The MIP18 family-like domain-containing protein posed an awkward chemical problem at this site. Much of the surface was made of loops, where acidic side chains and exposed backbone groups lay beside leucines, an isoleucine and a tryptophan. Covering such a mixed surface means displacing water from the greasy parts without stranding the neighbouring charges and polar groups.

Target sequence: MKTTEEKIREALKKVIDPELGVSIVDLGLIYDVRYEAGEAEIEMTLTSPGCPLAPVIDKKVREAMEEVPEVKNVTVDLVWDPPWSKEAMSEELRAELGID

Starting minibinder, 78 residues: SPAGRRRRFRAALGRLVVARAREVFGDNEDAIALMRSAMLRLADIIMQLSPGKSLDEVRRHVMAHAEKRMAQVKRELQ

Modelled complex:
Amino acid sequence: MKTTEEKIREALKKVIDPELGVSIVDLGLIYDVRYEAGEAEIEMTLTSPGCPLAPVIDKKVREAMEEVPEVKNVTVDLVWDPPWSKEAMSEELRAELGID
Amino acid sequence: SPAGRRRRFRAALGRLVVARAREVFGDNEDAIALMRSAMLRLADIIMQLSPGKSLDEVRRHVMAHAEKRMAQVKRELQ
Repeated sequence: MKTTEEKIREALKKVIDPELGVSIVDLGLIYDVRYEAGEAEIEMTLTSPGCPLAPVIDKKVREAMEEVPEVKNVTVDLVWDPPWSKEAMSEELRAELGID
Repeated sequence: SPAGRRRRFRAALGRLVVARAREVFGDNEDAIALMRSAMLRLADIIMQLSPGKSLDEVRRHVMAHAEKRMAQVKRELQ
């Protein structure tokens, strides 16, 4: 049986970085997911603070939350501390890209 | 200088990506520009996250991913 948080994380796996063509989950952009009483809070980052894709990715994240019926409201909290790091990136993607 | 070497590397990589993207996309300048910006962004990411990796290694990984991404984009355009 999946918790609502697990359903949210599964939906986020479907959100694709439009330039790189890989999941934002695999890139390690999702720092935290919290859910309580219909309220989803998604704490995330981007590969750099000046990323021009921020509005596109924000929209895609909000659209993905529509696939989770328990979610009534979504807060997307874009943060820059800690800076994005390779430790959050999936092992498969790191191997594909040659990131040690 | 290290900054000069990085700048020259990025310029050369950009030209390589454009040349290859033109073979795949023809005169679709939007697709070519997307590929150039995306692969230069990927190169920056790899260099940031793996600072000990040689520029030749960065180029090889970027170009391998570029082939996958170009195939994805080409299918989406059809």

The binder met the target with its second and third helices and the loop between them. In each round, a script made one or more replacements in the current lead, meaning the best design up to that point. All the structures and binding effects described here came from computational prediction, and none was measured at the bench.

## Round 1: R41N

R41N was predicted to bind more weakly than the starting design, which remained the current lead. From helix 2 of the binder, R41 formed salt bridges with the target's D17 and E19, lay against its L20 and hydrogen bonded to its T47. Asparagine managed only a hydrogen bond to E19. The binder's L34 and S37 also lost touch with target E19, and its L49 with target W84. A short, neutral amide probably could not span these partners or offset the acidic pair as arginine did.

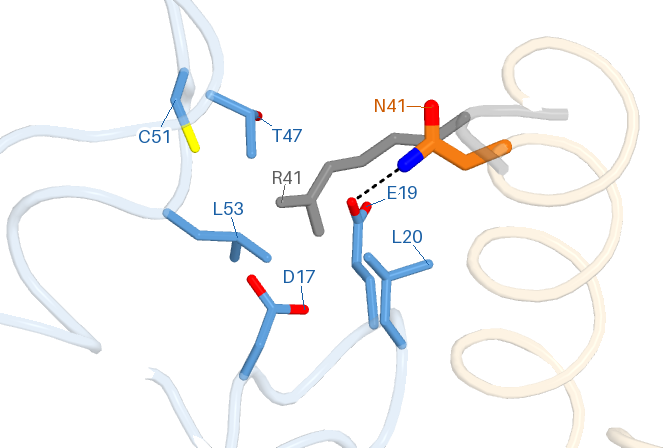
R41N is shown with the old side chain in gray, the new one in orange, and target residues including D17, E19, L20 and T47 in blue. The close-ups each come from a single predicted structure, whose polar contacts are dashed; only those that persist from model to model count as bonds in the text.

## Round 2: Q48R

Q48R was strongly favored by the calculation and became the current lead. The glutamine, on helix 2, had no consistent partner on the target. Arginine formed a hydrogen bond to the backbone of target T47, and the binder's I46 gained a contact with target G98. The likely explanation was reach: arginine carries its hydrogen bond donors on a longer chain, which suits a backbone carbonyl exposed in a loop.

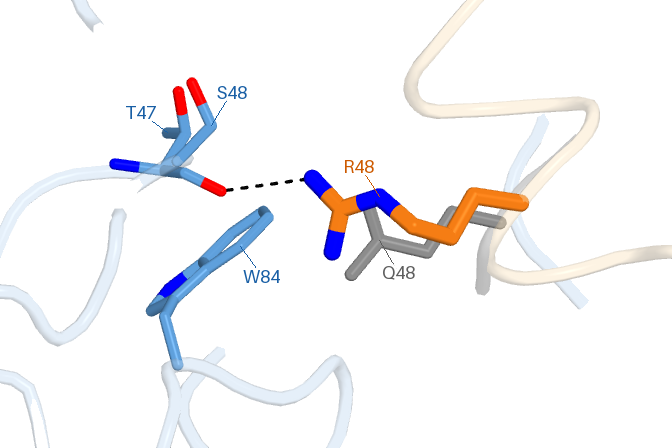
Q48R is shown beside target residues T47, S48 and W84.

## Round 3: L34F + S50D

With L34F + S50D the modelled interaction got stronger, and both replacements were carried forward. On helix 2, phenylalanine rested against target E19 as leucine had. In the binder's loop, aspartate kept serine's hydrogen bond to the backbone of target D100, although it brought a negative charge close to that acidic residue.

Elsewhere, binder I46 shifted from target G98 to I99, binder H61 gained contact with target L97, and binder H65 hydrogen bonded to target E96. The hydrogen bonds from binder S37 to target E19 and from the backbone of binder L49 to target K86 disappeared. The local contacts did not obviously explain the gain, and neither replacement could be credited alone.

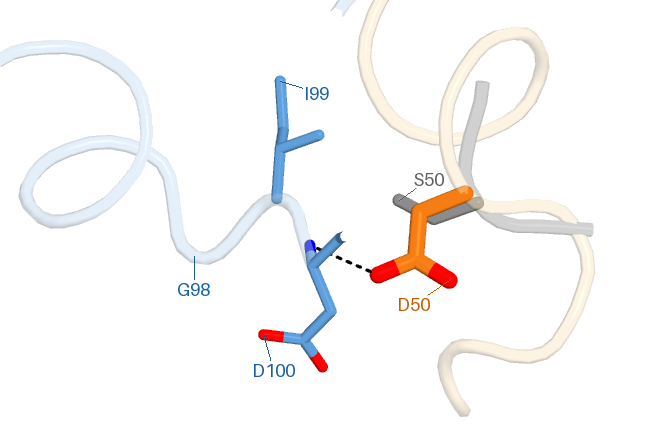
S50D is shown with target residues G98, I99 and D100.

## Round 4: H61N

H61N left predicted binding essentially unchanged and was not adopted. On helix 3, histidine hydrogen bonded to the backbone of target E96 and leaned on L97 and G98. Asparagine still touched L97 and bonded to its backbone instead. Binder L49 picked up target S85, while binder Q72 lost its bond to the backbone of target G21. Trading one backbone partner for its neighbour seemed to be a roughly even exchange.

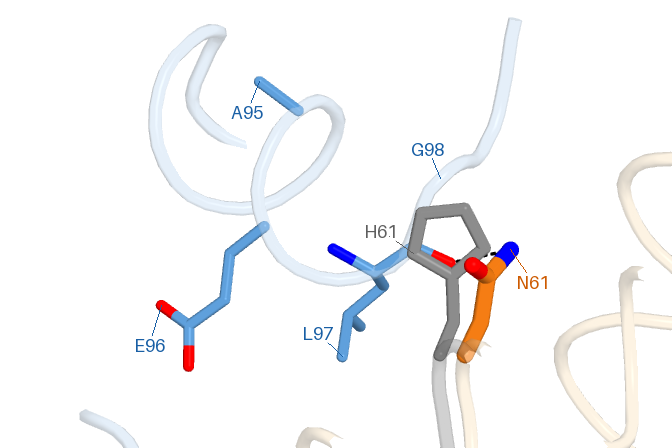
H61N is shown alongside the target stretch from A95 to G98.

## Round 5: L49V

The calculation was indifferent to L49V, so the current lead kept its leucine. Near the end of helix 2, both side chains nestled against the target's W84, K86 and I99, and the valine variant added a hydrogen bond from its own backbone to K86. A somewhat smaller aliphatic group apparently covered this patch about as well.

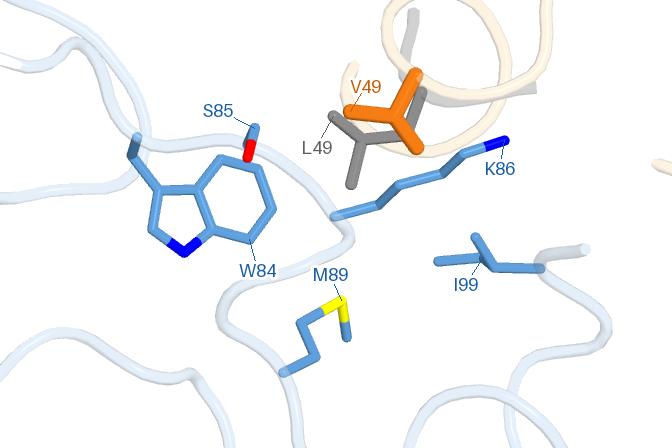
L49V is shown among target residues W84, S85, K86, M89 and I99.

## Round 6: R69V

R69V was strongly disfavored by the calculation and was dropped. From helix 3, arginine had donated hydrogen bonds to the backbone of target P18 and E19 while lying over G21. The valine variant could not be placed reliably on the target, so its contacts were unknown. Valine is short and has no side-chain donors, which suggested that losing the hold on this loop was costly.

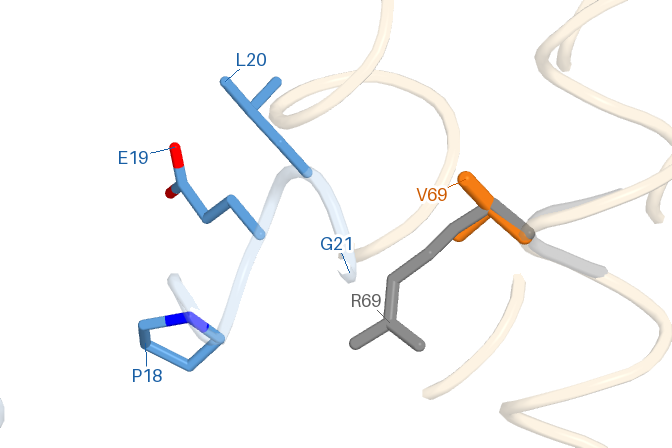
R69V is laid onto the earlier design's pose, next to target P18, E19, L20 and G21.

## Round 7: L49R

L49R was predicted to bind far more weakly, and leucine stayed. Leucine had sat against the target's W84, K86 and I99, whereas the arginine variant gave no trustworthy arrangement of the complex. Since valine had been tolerated, the trouble plausibly came from putting a long, charged group on a patch that suited compact hydrocarbon.

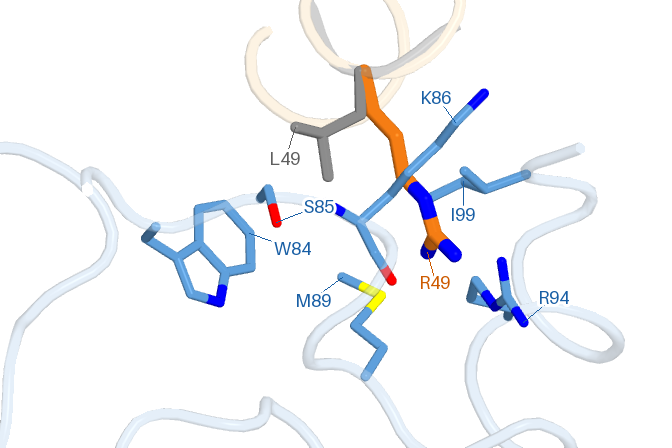
L49R is overlaid on the earlier design's pose, with target residues including W84, K86, R94 and I99.

## Round 8: R48Q + D50S

The modelled interaction got much weaker with R48Q + D50S, and the pair was discarded. Both replacements restored starting residues. Glutamine lost the hydrogen bond to the backbone of target T47 and found no steady substitute, and binder I45 also lost contact with T47. Serine kept the bond to the backbone of target D100 while removing the close approach of like charges. Given the isolated effect of Q48R in round 2, the missing arginine was the likelier cause.

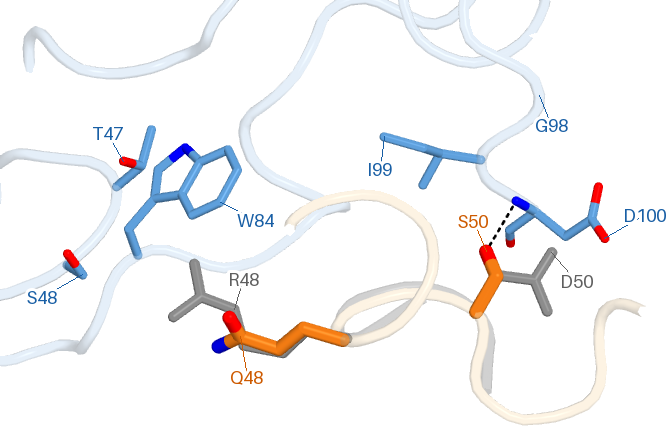
R48Q + D50S is shown with target T47, S48, W84 and G98 to D100.

## Round 9: L42E

The calculation heavily disfavored L42E, leaving the current lead unchanged. This helix 2 leucine lay against the target's L20 and L97, linking the acidic loop to a target helix through hydrophobic contact. With glutamate, the binder's position became uncertain. A carboxylate there would presumably have had to shed water between leucines, on a target already rich in negative charge.

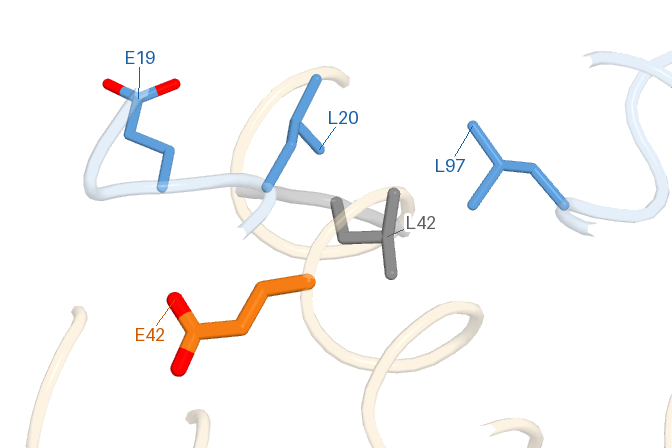
L42E is shown near target residues E19, L20 and L97.

## Round 10: R69S

R69S sharply weakened the modelled interaction and was not kept. No dependable binding geometry emerged once the arginine that bonded to the backbone of target P18 and E19 was gone. Serine can donate a hydrogen bond, but only close to its own helix. Since a small polar residue fared poorly just as valine had, the position appeared to need length together with donors.

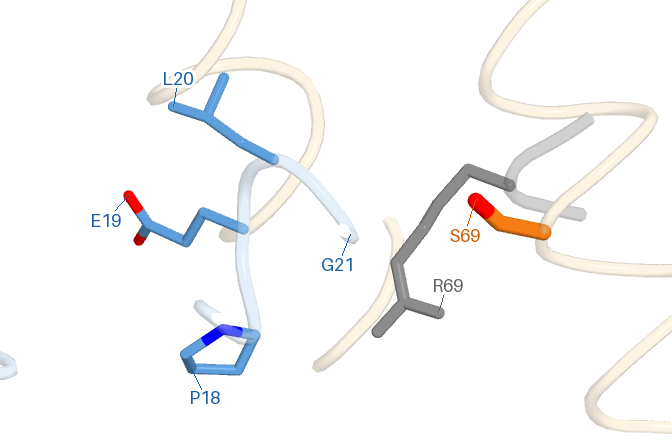
R69S is shown beside the target loop from P18 to G21.

## Round 11: I45A

I45A was predicted to bind much more weakly, so isoleucine was retained. From helix 2 it had pressed against the target's T47 and W84, and the prediction could not settle on a placement for the alanine variant. Alanine is a good helix former, so the likelier problem was that a methyl group left too much space unfilled beside the tryptophan.

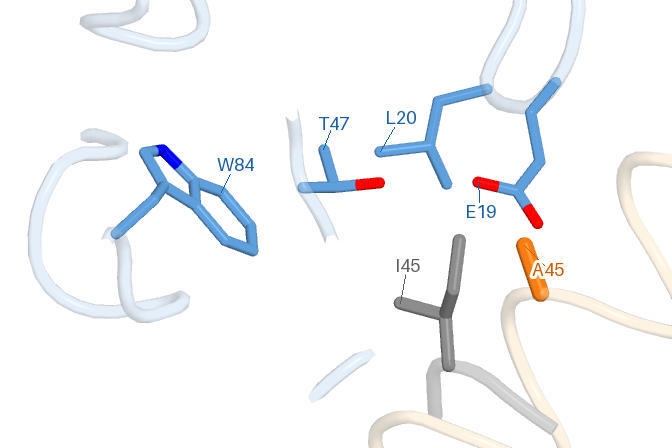
I45A is shown with target residues E19, L20, T47 and W84.

## Round 12: R48Y + L49K

R48Y + L49K was disfavored by a wide margin in the calculation, and neither replacement was kept. Tyrosine gave up arginine's bond to the backbone of target T47 and made no lasting contact. Lysine still touched target W84 and K86, with hydrogen bonds to the W84 backbone and from its own backbone to K86, but it lost leucine's contact with I99. Binder Q72 also let go of target G21. Earlier rounds made both replacements suspect, and their shares of the loss could not be separated.

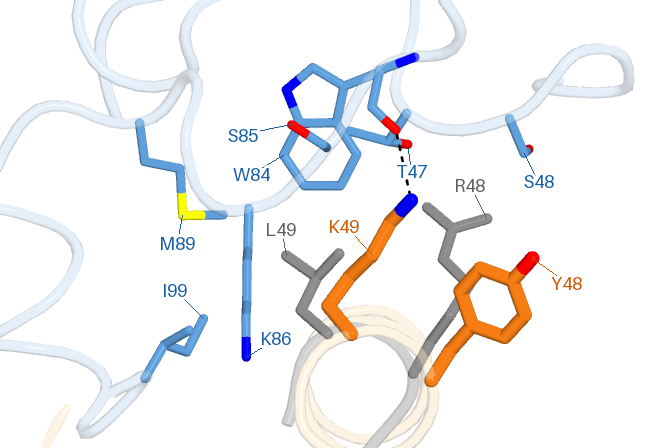
R48Y + L49K is shown with target residues including T47, W84, K86 and I99.

## Round 13: L42F

L42F made the modelled interaction far weaker and was set aside. Leucine had fitted against target L20 and L97, but the phenylalanine variant had no reliably predicted way of docking. A rigid ring may have been too bulky for that space. Together with L42E, this suggested that the position depended on shape as well as on being nonpolar.

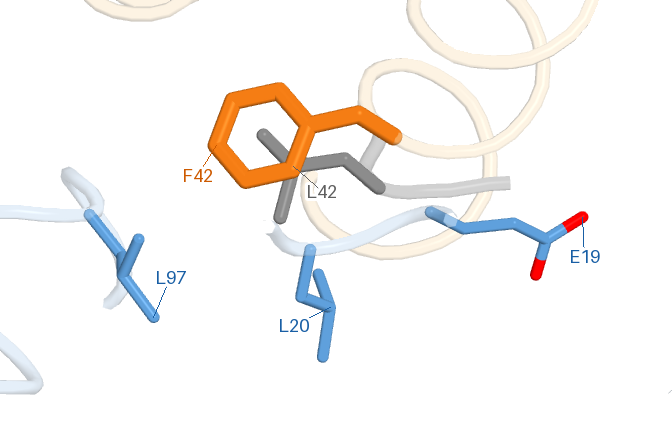
L42F is shown next to target E19, L20 and L97.

## Round 14: A38K + Q72T

A38K + Q72T was predicted to bind far more weakly, and the current lead stood. Binder A38 on helix 2 had sat against target E19, and binder Q72 on helix 3 had bonded to the backbone of target G21. The new complex was too uncertain for contacts to be assigned. Lysine near an acidic loop might have looked attractive, but it may not have fitted where alanine did. Threonine could equally have fallen short of G21 or strained its helix, so the cause stayed open.

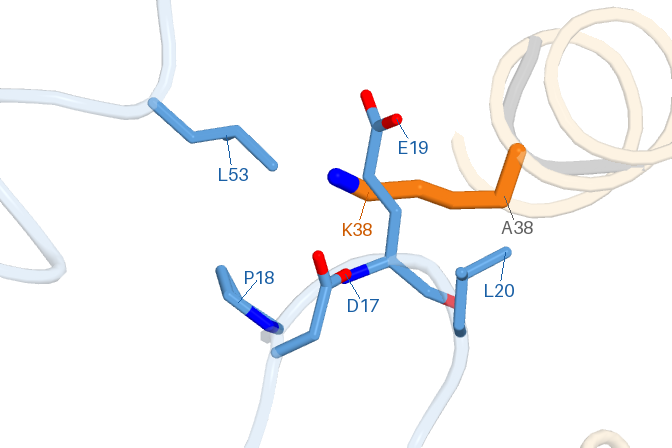
A38K is laid onto the earlier design's pose, near target D17, P18, E19, L20 and L53.

## Round 15: R41Y

The calculation strongly disfavored R41Y, and arginine remained. Tyrosine lay against target E19 and L20 and preserved the hydrogen bond to T47, but the salt bridges to D17 and E19 were gone. Binder F34 and D50 gained contact with target P18 and D100 respectively, while binder H61 lost target L97 and binder H65 lost its bond to target E96. With much of the local contact preserved, the result pointed to positive charge as the missing ingredient.

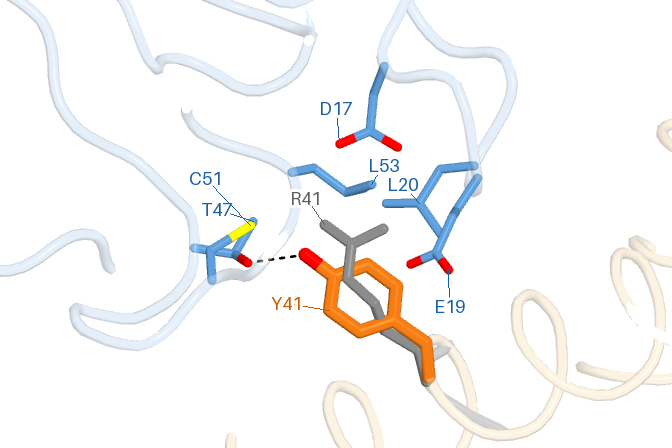
R41Y is shown among target residues including D17, E19, L20 and T47.

## Round 16: Q72Y

With Q72Y, predicted binding became much weaker, and the replacement was not carried forward. Glutamine's bond to the backbone of target G21 vanished, and tyrosine found no stable partner. Binder I45 gained target L20 and binder D50 gained target I99, but binder H61 and H65 again lost their respective links to target L97 and E96. The G21 bond had also disappeared in round 4 without a penalty, so its loss alone did not explain a drop this large.

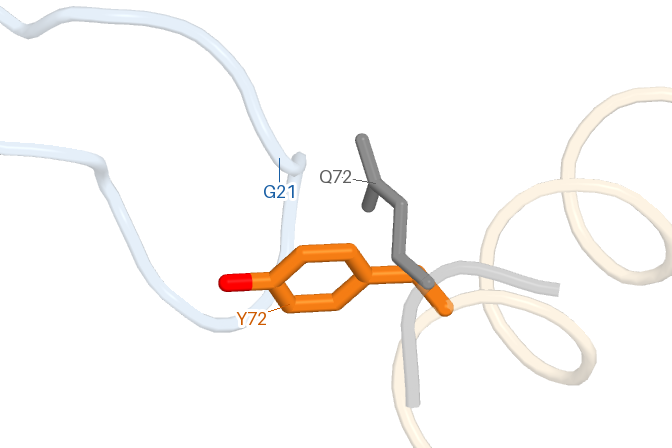
Q72Y is shown with target residue G21.

## Round 17: F34M + L42F

F34M + L42F greatly weakened the modelled interaction and was discarded. In the current lead, binder F34 rested on target E19 and binder L42 on target L20 and L97. The variant could not be positioned with any certainty. L42F alone had behaved the same way in round 13, so methionine offered no evident rescue, and its own effect remained unknown.

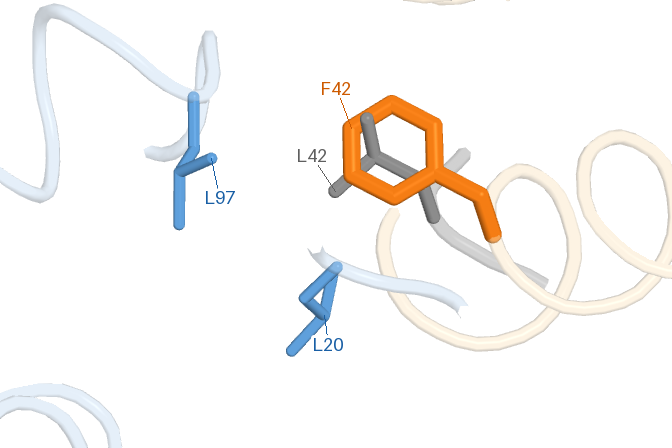
L42F is shown with target residues L20 and L97.

## Round 18: R41L

R41L was heavily disfavored by the calculation and was not adopted. Leucine could supply neither the salt bridges to target D17 and E19 nor the hydrogen bond to T47, and no convincing complex was predicted. An amide, an aromatic and an aliphatic side chain had now all fallen short here, consistent with the acidic pair wanting a long, positively charged partner.

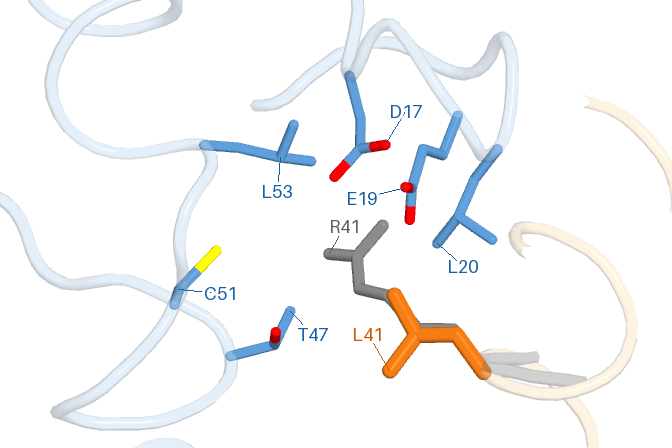
R41L is overlaid on the earlier design's pose, with target residues including D17, E19, L20 and T47.

## Round 19: H65F

H65F was predicted to bind more tightly and became the current lead. On helix 3, histidine had hydrogen bonded to target E96 and the backbone of L20 while touching L97. Phenylalanine gave up those bonds and settled against the target's L20, V22, E96 and L97. Binder I46 gained target L97 and binder L49 gained target S85, while binder R41 lost contact with target L20 and binder Q72 lost its bond to target G21. In these largely nonpolar surroundings, burying a hydrophobic ring was probably worth more than hydrogen bonds that water could also supply.

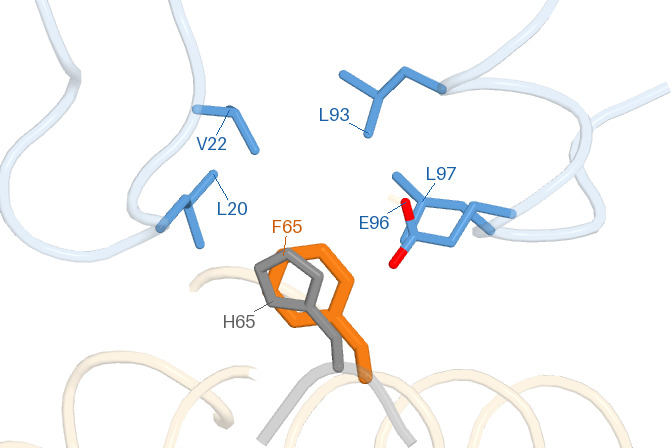
H65F is shown among target residues L20, V22, L93, E96 and L97.

## The resulting design

The best design overall carried L34F + Q48R + S50D + H65F. It was predicted to bind far more tightly than the starting design, and its interface was modelled with confidence.

Final sequence: SPAGRRRRFRAALGRLVVARAREVFGDNEDAIAFMRSAMLRLADIIMRLDPGKSLDEVRRHVMAFAEKRMAQVKRELQ

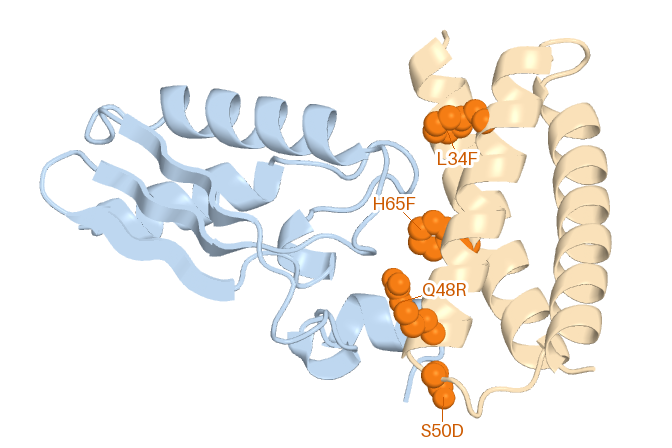
The whole final complex is shown with the target in pale blue, the binder in pale orange, and the side chains that differ from the start as orange spheres.

## What this target wants from a binder

The predictions favored long, positively charged donors aimed at the target's loops. Binder R41 paired with target D17 and E19, binder R48 reached the backbone of target T47, and binder R69 held the backbone of target P18 and E19. Binder K68 added a salt bridge to target E96, though that position was never varied.

They also favored well-fitted nonpolar side chains: leucine at binder position 42 against target L20 and L97, isoleucine at 45 against target T47 and W84, leucine or valine at 49 against target W84, K86 and I99, and phenylalanine at 65 against target L20, V22 and L97. Binder position 61 accepted histidine or asparagine, while binder F34 and D50 were favored as a pair and never tested singly.

The changes to avoid, by these calculations, were neutral residues in place of the arginines at binder positions 41, 48 and 69, an acid or an aromatic ring at 42, truncation at 45, arginine at 49 and tyrosine at 72. Lysine at 38 or 49 was disfavored too, though only tested alongside another replacement. Even on this acidic surface, added positive charge was predicted to help only where it seemed to have both room and a partner within reach.